Designing a minibinder for a C4-type zinc ribbon protein

We start with a 74-residue, three-helix minibinder set against a C4-type zinc ribbon domain-containing protein from Propionibacteriales. Every structure and outcome here comes from computational prediction, judged at the interface, and none is measured.

The target, possibly one domain of the full protein: MEHETQSLGRRISDLEDAELEVMERLEGAQSELDRLTRELAELDEQLVSREKERDEVAEDISHRQTDARAERERLVGDMPANLLTLYDRLRGQLNGVGVGALRHKRCGGCQLEVGAADLARMTAAPPDEVLRCEECDRILVRTPESGLAKS

The starting binder: KKKKKKKKKKKFKKIFKEAIKMIKKIIKEIESSGGSSDKKEELIELLKMFKELLKKGNHQQILIVILLFLDFLQ

Here is the predicted structure of the unmutated complex.
């Protein structure tokens, strides 16, 4: 009787010790979960703030692009259709640069010297003729600095 | 012939007004941003060319120089 009672007493005490150990581990795990939950909440706030900043910058960029597009359309809207069509095609083909100024016998677009025969043709051409660079195909504008005898 | 020429002249005046607005905006942006020395020199050369063509050039040459400013802006 007394021996069995002492053995049960030790078993109960061992179970109580195991229960306390488990409870301590659960408290530690809960503390870690709380810490990680706070860290995730802080990261979420940072992400929301960065998304807001990104959206504000994107909206500003979009407004500036829309305004620039509208200004371009007003500028080119009454240009001769043939000239505009040519210019837009050349811009698309030539890295955004559709026109070159003819300066000192050079194409301002490709920077190559224009040959003497082409310069003679351009000198003789009517002022309203659309000139083209033989090398890069850009529209050329004749200027006082072109190096032609007359303009 | 007269009516077509008058309409063409009216369209040119509209384009010219819009081009002046664009050029003023380009000047303002280059001045405020402090733009590179090369960009400033390029703009000055474009302005000189435009000014000379306004004195002596025809409408077609002026339109093509306006396209040069459009290239510069882009």
């Amino acid at each position: 009787m007394e021996h069995e009672t002492q053995s049960l007493g030790r078993r109960i005490s061992d179970l109580e010790d195991a229960e306390l150990e488990v409870m301590e581990r659960l408290e530690g795990a809960q503390s870690e979960l709380d810490r990680l939950t706070r860290e995730l909440a802080e990261l979420d706030e940072q992400l929301v703030s960065r998304e807001k900043e990104r959206d504000e910058v994107a909206e500003d960029i979009s407004h500036r692009q829309t305004d620039a597009r509208a200004e371009r359309e007003r500028l080119v809207g009454d240009m001769p259709a043939n000239l505009l069509t040519l210019y837009d095609r050349l811009r698309g083909q030539l890295n955004g640069v559709g026109v070159g100024a003819l300066r000192h016998k050079r194409c301002g677009g490709c920077q190559l010297e224009v040959g003497a025969a082409d310069l003679a043709r351009m000198t003789a051409a009517p002022p309203d003729e659309v000139l083209r660079c033989e090398e890069c195909d850009r529209i050329l504008v004749r200027t006082p600095e072109s190096g032609l005898a007359k303009s | 012939k007269k009516k077509k020429k008058k309409k063409k002249k009216k369209k040119f005046k509209k384009i010219f007004k819009e081009a002046i607005k664009m050029i003023k905006k380009i000047i303002k942006e280059i001045e405020s941003s402090g733009g590179s020395s090369d960009k400033k020199e390029e703009l000055i050369e474009l302005l000189k060319m435009f000014k000379e063509l306004l004195k002596k050039g025809n409408h077609q040459q002026i339109l093509i120089v306006i396209l040069l400013f459009l290239d510069f802006l882009q």

The binder's first helix lies along the target helix bearing E71, R74 and L75, and its second reaches the target's R103 and P144. Its third lays hydrophobic side chains against the target's M79, L83, Y87, I139 and V141, while binder D71 hydrogen-bonds to target Y87 and the backbone of G98 and V99. Each variant is built on the best design so far, the working design, and compared with it. Substitutions always refer to the binder.

Variant 1. After I15H and L67Y, the binder is predicted to bind far more loosely. I15 originally touches the target's D78 and M79, and L67 nestles against its M79, L83 and Y87. The variant has no reliable placement, so we cannot read its contacts. Both substitutions bring polar groups to hydrophobic contacts, and either could be responsible.

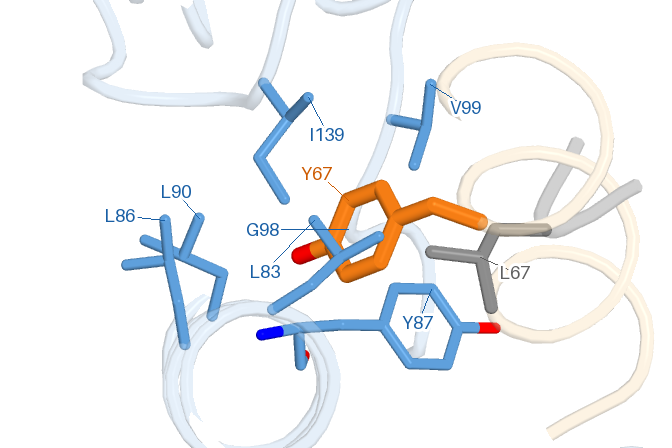
L67Y near target L83, Y87 and V99, with the variant laid onto the earlier pose, the old side chain gray, the new one orange and target residues blue. In every panel, a dashed line is a polar contact in that particular model; some don't hold up in repeat predictions, and the text doesn't count them.

Variant 2. Following L63V, predicted binding is greatly reduced. Leucine rests on the target's P80 and L83, whereas with valine the complex cannot be modelled confidently. Valine is shorter and less comfortable in a helix, so it may fail to fill this spot.

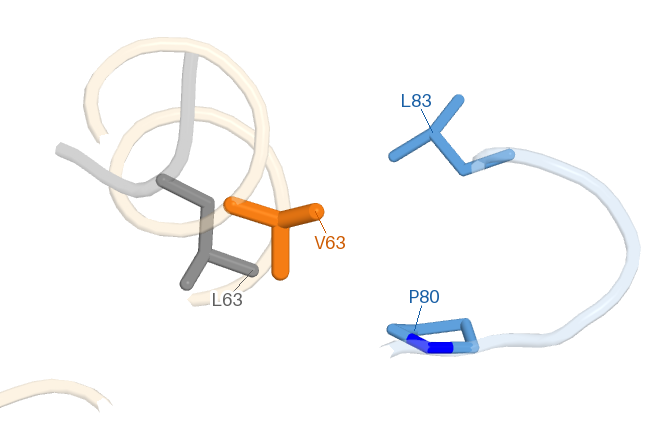
L63V beside target P80 and L83.

Variant 3. Next come M22I and K25V, a large predicted regression from the working design. M22 lies against target L75 and K25 forms a salt bridge with target E71, but the variant finds no convincing position. Valine cannot keep that bridge, and isoleucine lacks methionine's flexibility, though we cannot separate the effects.

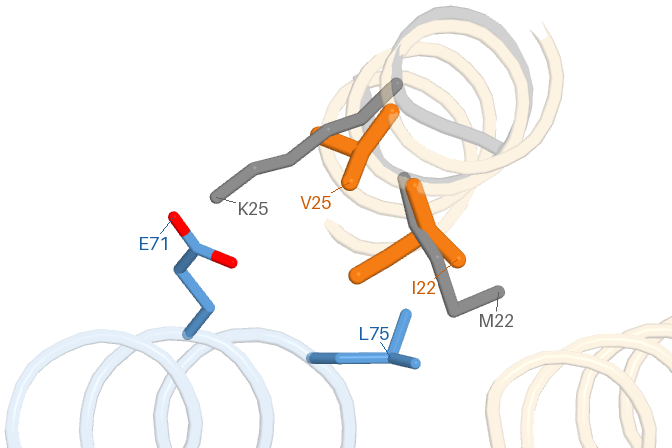
M22I and K25V near target E71 and L75, with the variant laid onto the earlier pose.

Variant 4. When you put E18L and I30V into the binder, predicted affinity falls sharply. Leucine keeps E18's contact with target L75 but loses R74, salt bridge included, and binder I64 comes away from target L83. Position 30 has no steady target contact either way, so any effect there would presumably be indirect, perhaps through the binder's fold.

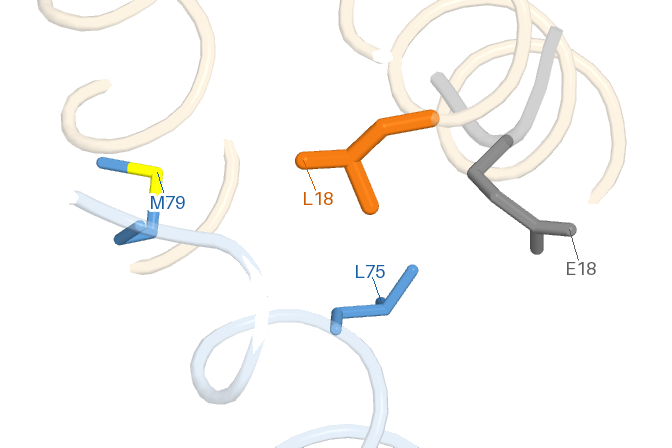
E18L near target L75 and M79, with the old binder laid onto the new pose.

Variant 5. The way I read the prediction, I64V is a loss for binding. Isoleucine spans the target's L83, I139 and V141, while valine, one carbon smaller, no longer reaches L83. Binder L70 picks up target L75, but this apparently does not compensate for a less well filled hydrophobic patch.

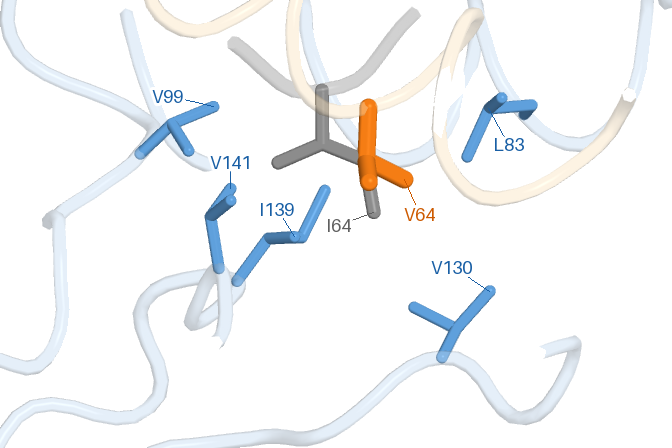
I64V among target L83, I139 and V141.

Variant 6. K25R is predicted to be an improvement. Arginine keeps the salt bridge to target E71, though it gives up lysine's snug side-chain contact there. Its broad guanidinium group may pair better with the carboxylate, but the contacts alone do not explain the gain. R25 enters the working design.

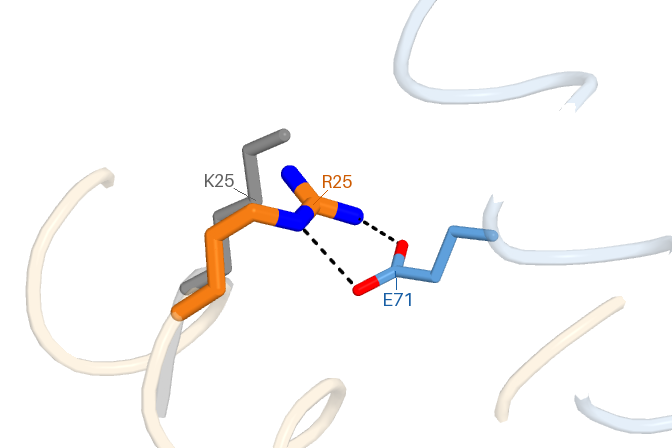
K25R beside target E71.

Variant 7. After K14R and Q74S, the binder is expected to bind about as before. Arginine preserves the salt bridge to target D78. Serine still hydrogen-bonds to the backbone of target G96, with less surface contact, and binder E45 gains a contact with target R103. The polar links survive, which may explain the tie, and neither substitution is kept.

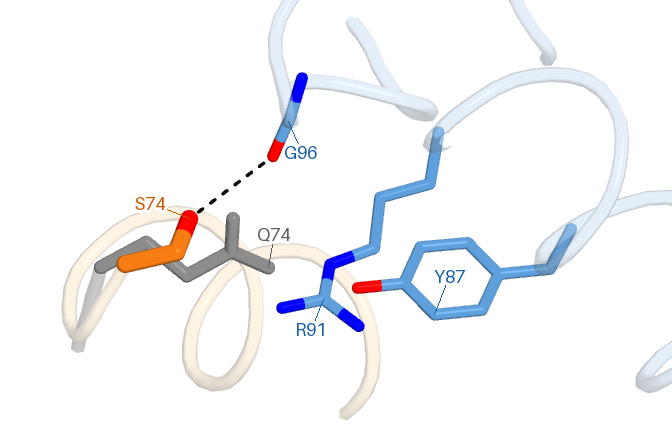
Q74S near target Y87, R91 and G96.

Variant 8. Following E18L and Q60M, modelled binding is reduced. L18 trades the target's R74 and L75 for D78, whose charge it cannot complement. M60 keeps target D128 and adds V130, and binder L70 gains target V76. Meanwhile binder I15 leaves target D78 and M79, and binder M22 leaves target E71. I suspect the first helix sits less well.

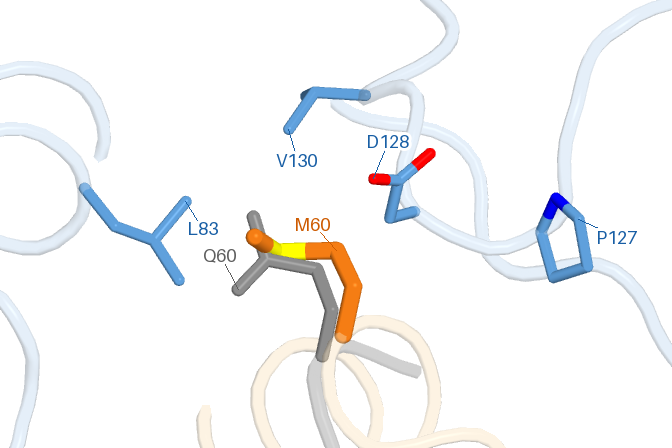
Q60M near target D128 and V130.

Variant 9. Now take M22Q and L63W, a predicted improvement on the working design. Glutamine retains methionine's contacts with target E71 and L75 and adds a hydrogen bond to E71's backbone. Tryptophan extends leucine's coverage of target M79 and P80 to D78 and L83. Binder K14 loses its bridge to target D78, and binder I15 moves over to target L75. The broad ring and the hydrogen bond could each help, and both substitutions carry forward.

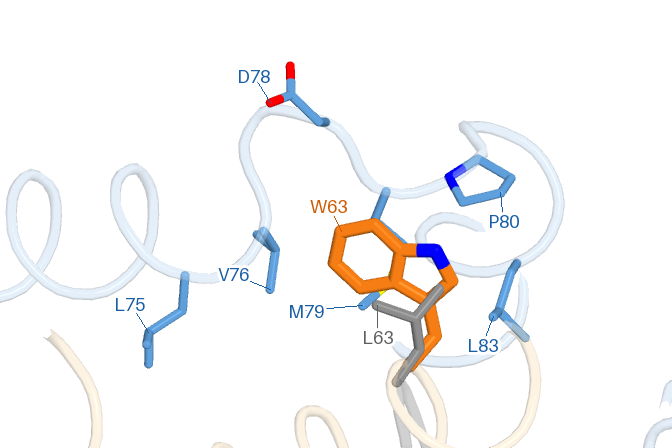
L63W against target D78, M79, P80 and L83.

Variant 10. When you put I66L into the binder, predicted affinity falls. Isoleucine only grazes the target's L75, V76 and M79, whereas leucine presses against L75 and M79. However, binder K11, I15 and E18 lose close contact with target D78, L75 and R74, respectively. A closer fit here seems to come at the first helix's expense.

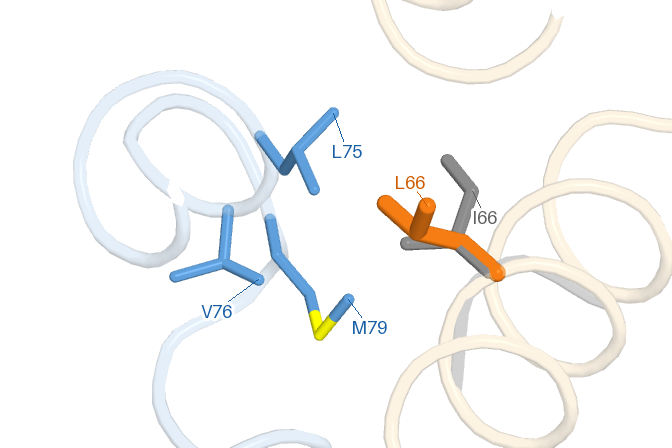
I66L near target L75, V76 and M79.

Variant 11. As I see it, L67A with L73A is a heavy predicted loss for binding. L67 meets the target's M79, L83 and Y87, while L73 merely brushes its L75. The variant has no trustworthy docked position. A cavity at 67 is my first suspect, although neither alanine is tested alone.

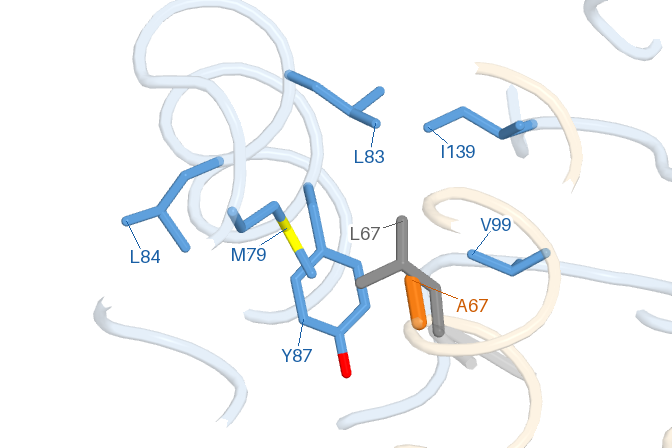
L67A near target M79, L83 and Y87.

Variant 12. I15W with I64V is expected to be a major setback. In the working design, I15 touches target L75, and I64 sits among target L83, V130, I139 and V141. The variant's placement is too uncertain to interpret. I64V is already unfavorable alone in variant 5, and tryptophan may add crowding.

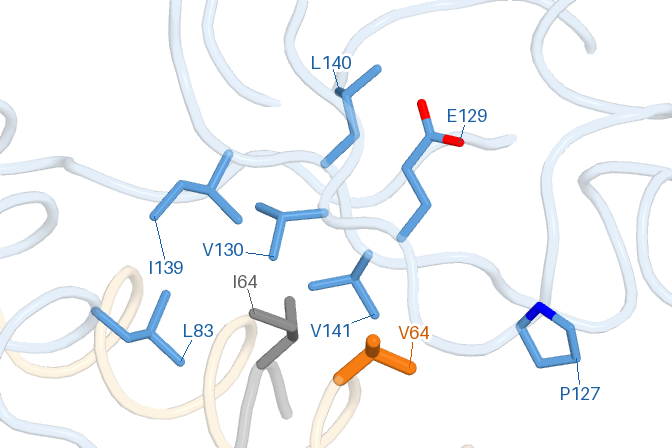
I64V near target L83, V130, I139 and V141, with the variant laid onto the earlier pose.

Variant 13. After K11M and L68Y, the binder is predicted to bind more tightly. Methionine rests against target D78 as lysine does. Tyrosine keeps leucine's contacts with target V99 and V141 and extends to A101. Binder E42 also gains a salt bridge with target R103, and binder Q61 meets target R142. The ring plausibly covers these strands better, but the credit belongs to the pair, and both are kept.

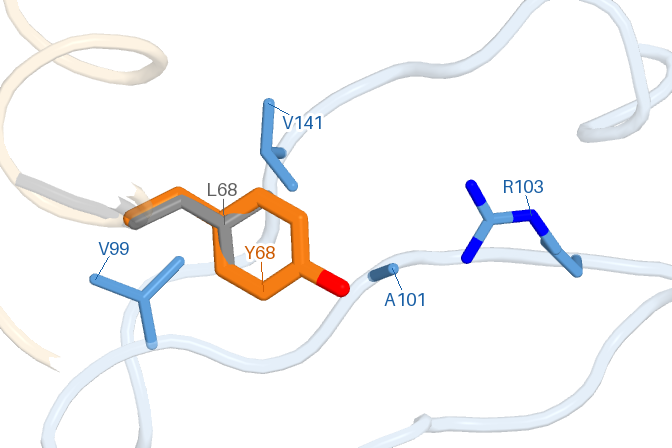
L68Y against target V99, A101 and V141.

Variant 14. Following E18L and E42D, predicted binding is essentially unaltered. Leucine stays against target R74 and L75 without the salt bridge, and aspartate maintains the bridge to target R103. Binder Q22 loses its close fit to target E71 and L75, though it hydrogen-bonds to E71 in another way, and binder L70's backbone gains a hydrogen bond to target R91. So E18's bridge appears dispensable in this setting, which cautions against blaming it alone for variants 4 and 8. The working design stays as it is.

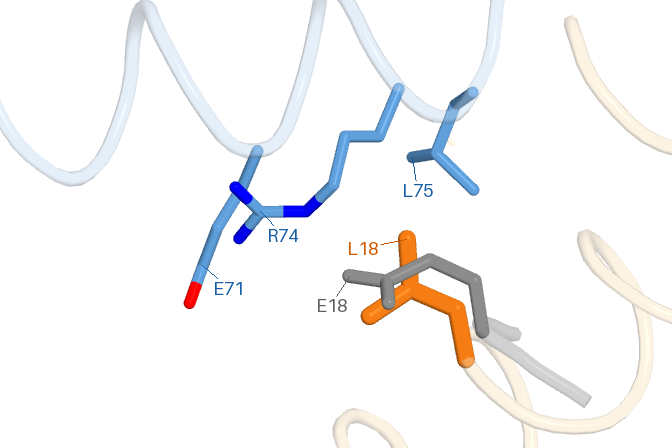
E18L beside target R74 and L75.

Variant 15. Next is W63M, a large predicted regression. Methionine keeps target D78 and M79 and adds L75, but lets go of P80 and L83. The whole binder shifts: its I26 and E29 meet target R64, while its M11, I15 and E18 lose contacts. Together with L63V, this suggests that position 63 needs the shape to cover target P80, and hydrophobicity alone is not enough.

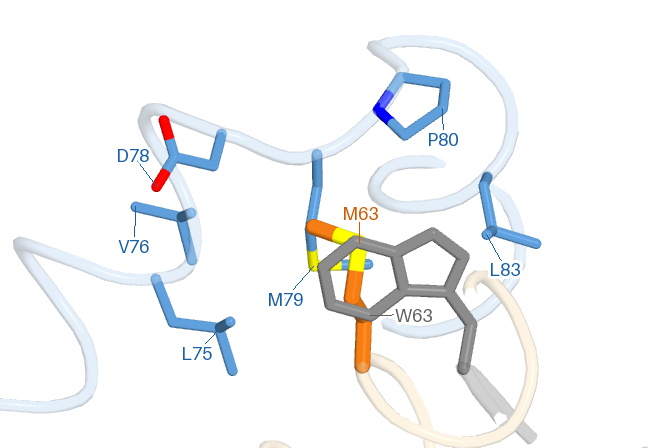
W63M near target L75, D78, M79, P80 and L83.

Variant 16. When you put Q60M and Q74S into the binder, predicted affinity roughly holds. Methionine touches target D128 and V130 just as glutamine does. Serine loses the hydrogen bond to target R91 and only skims R91 and G96, while binder I66 settles against target M79. Both positions seem tolerant, and neither substitution is kept.

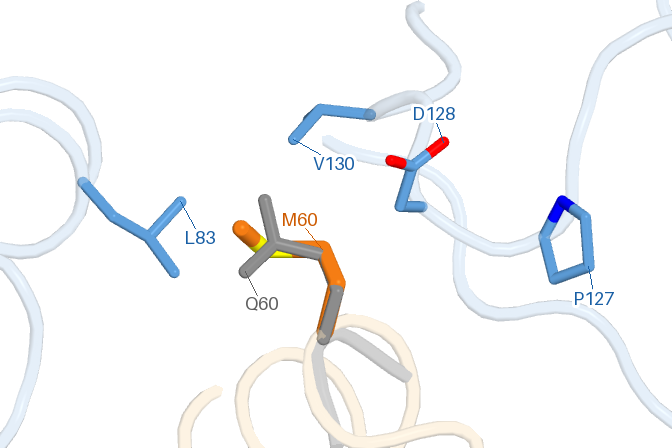
Q60M near target D128 and V130.

The best design overall is variant 13, which carries K11M, M22Q, K25R, L63W and L68Y. It is predicted to bind far better than the start, with a confidently modelled interface.

Its sequence: KKKKKKKKKKMFKKIFKEAIKQIKRIIKEIESSGGSSDKKEELIELLKMFKELLKKGNHQQIWIVILYFLDFLQ

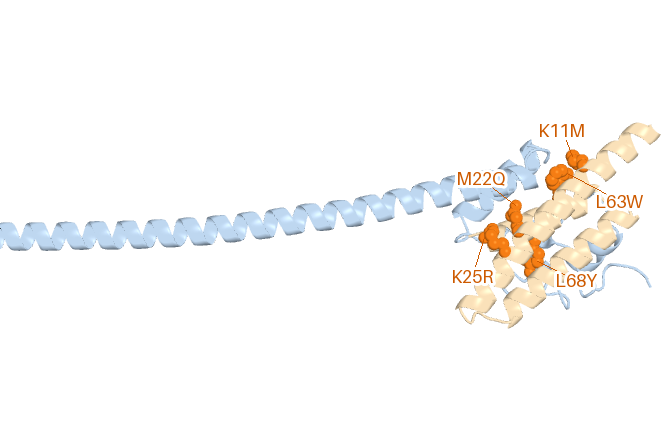
The whole final complex, with the target pale blue, the binder pale orange and the side chains that differ from the start as orange spheres.

So what does this target want? The predictions favor a well-filled hydrophobic face on the binder's third helix: W63 over target M79, P80 and L83, I64 reaching from target L83 to V141, L67 against target Y87, and Y68 across target V99, A101 and V141. Around that face, they favor R25 paired with target E71, and Q22 hydrogen-bonding to that residue's backbone. Binder D71's hydrogen bonds are present at both start and finish, though it is never varied. Of the retained substitutions, only K25R is tested alone.

Binder positions 14, 42, 60 and 74 appear to tolerate the alternatives tried, while leucine at 18 depends on its setting. The predictions argue against valine or methionine at 63, valine at 64 and leucine at 66. Less directly, since these changes come in pairs, they discourage replacing I15 or L67, or removing the positive charge at 25.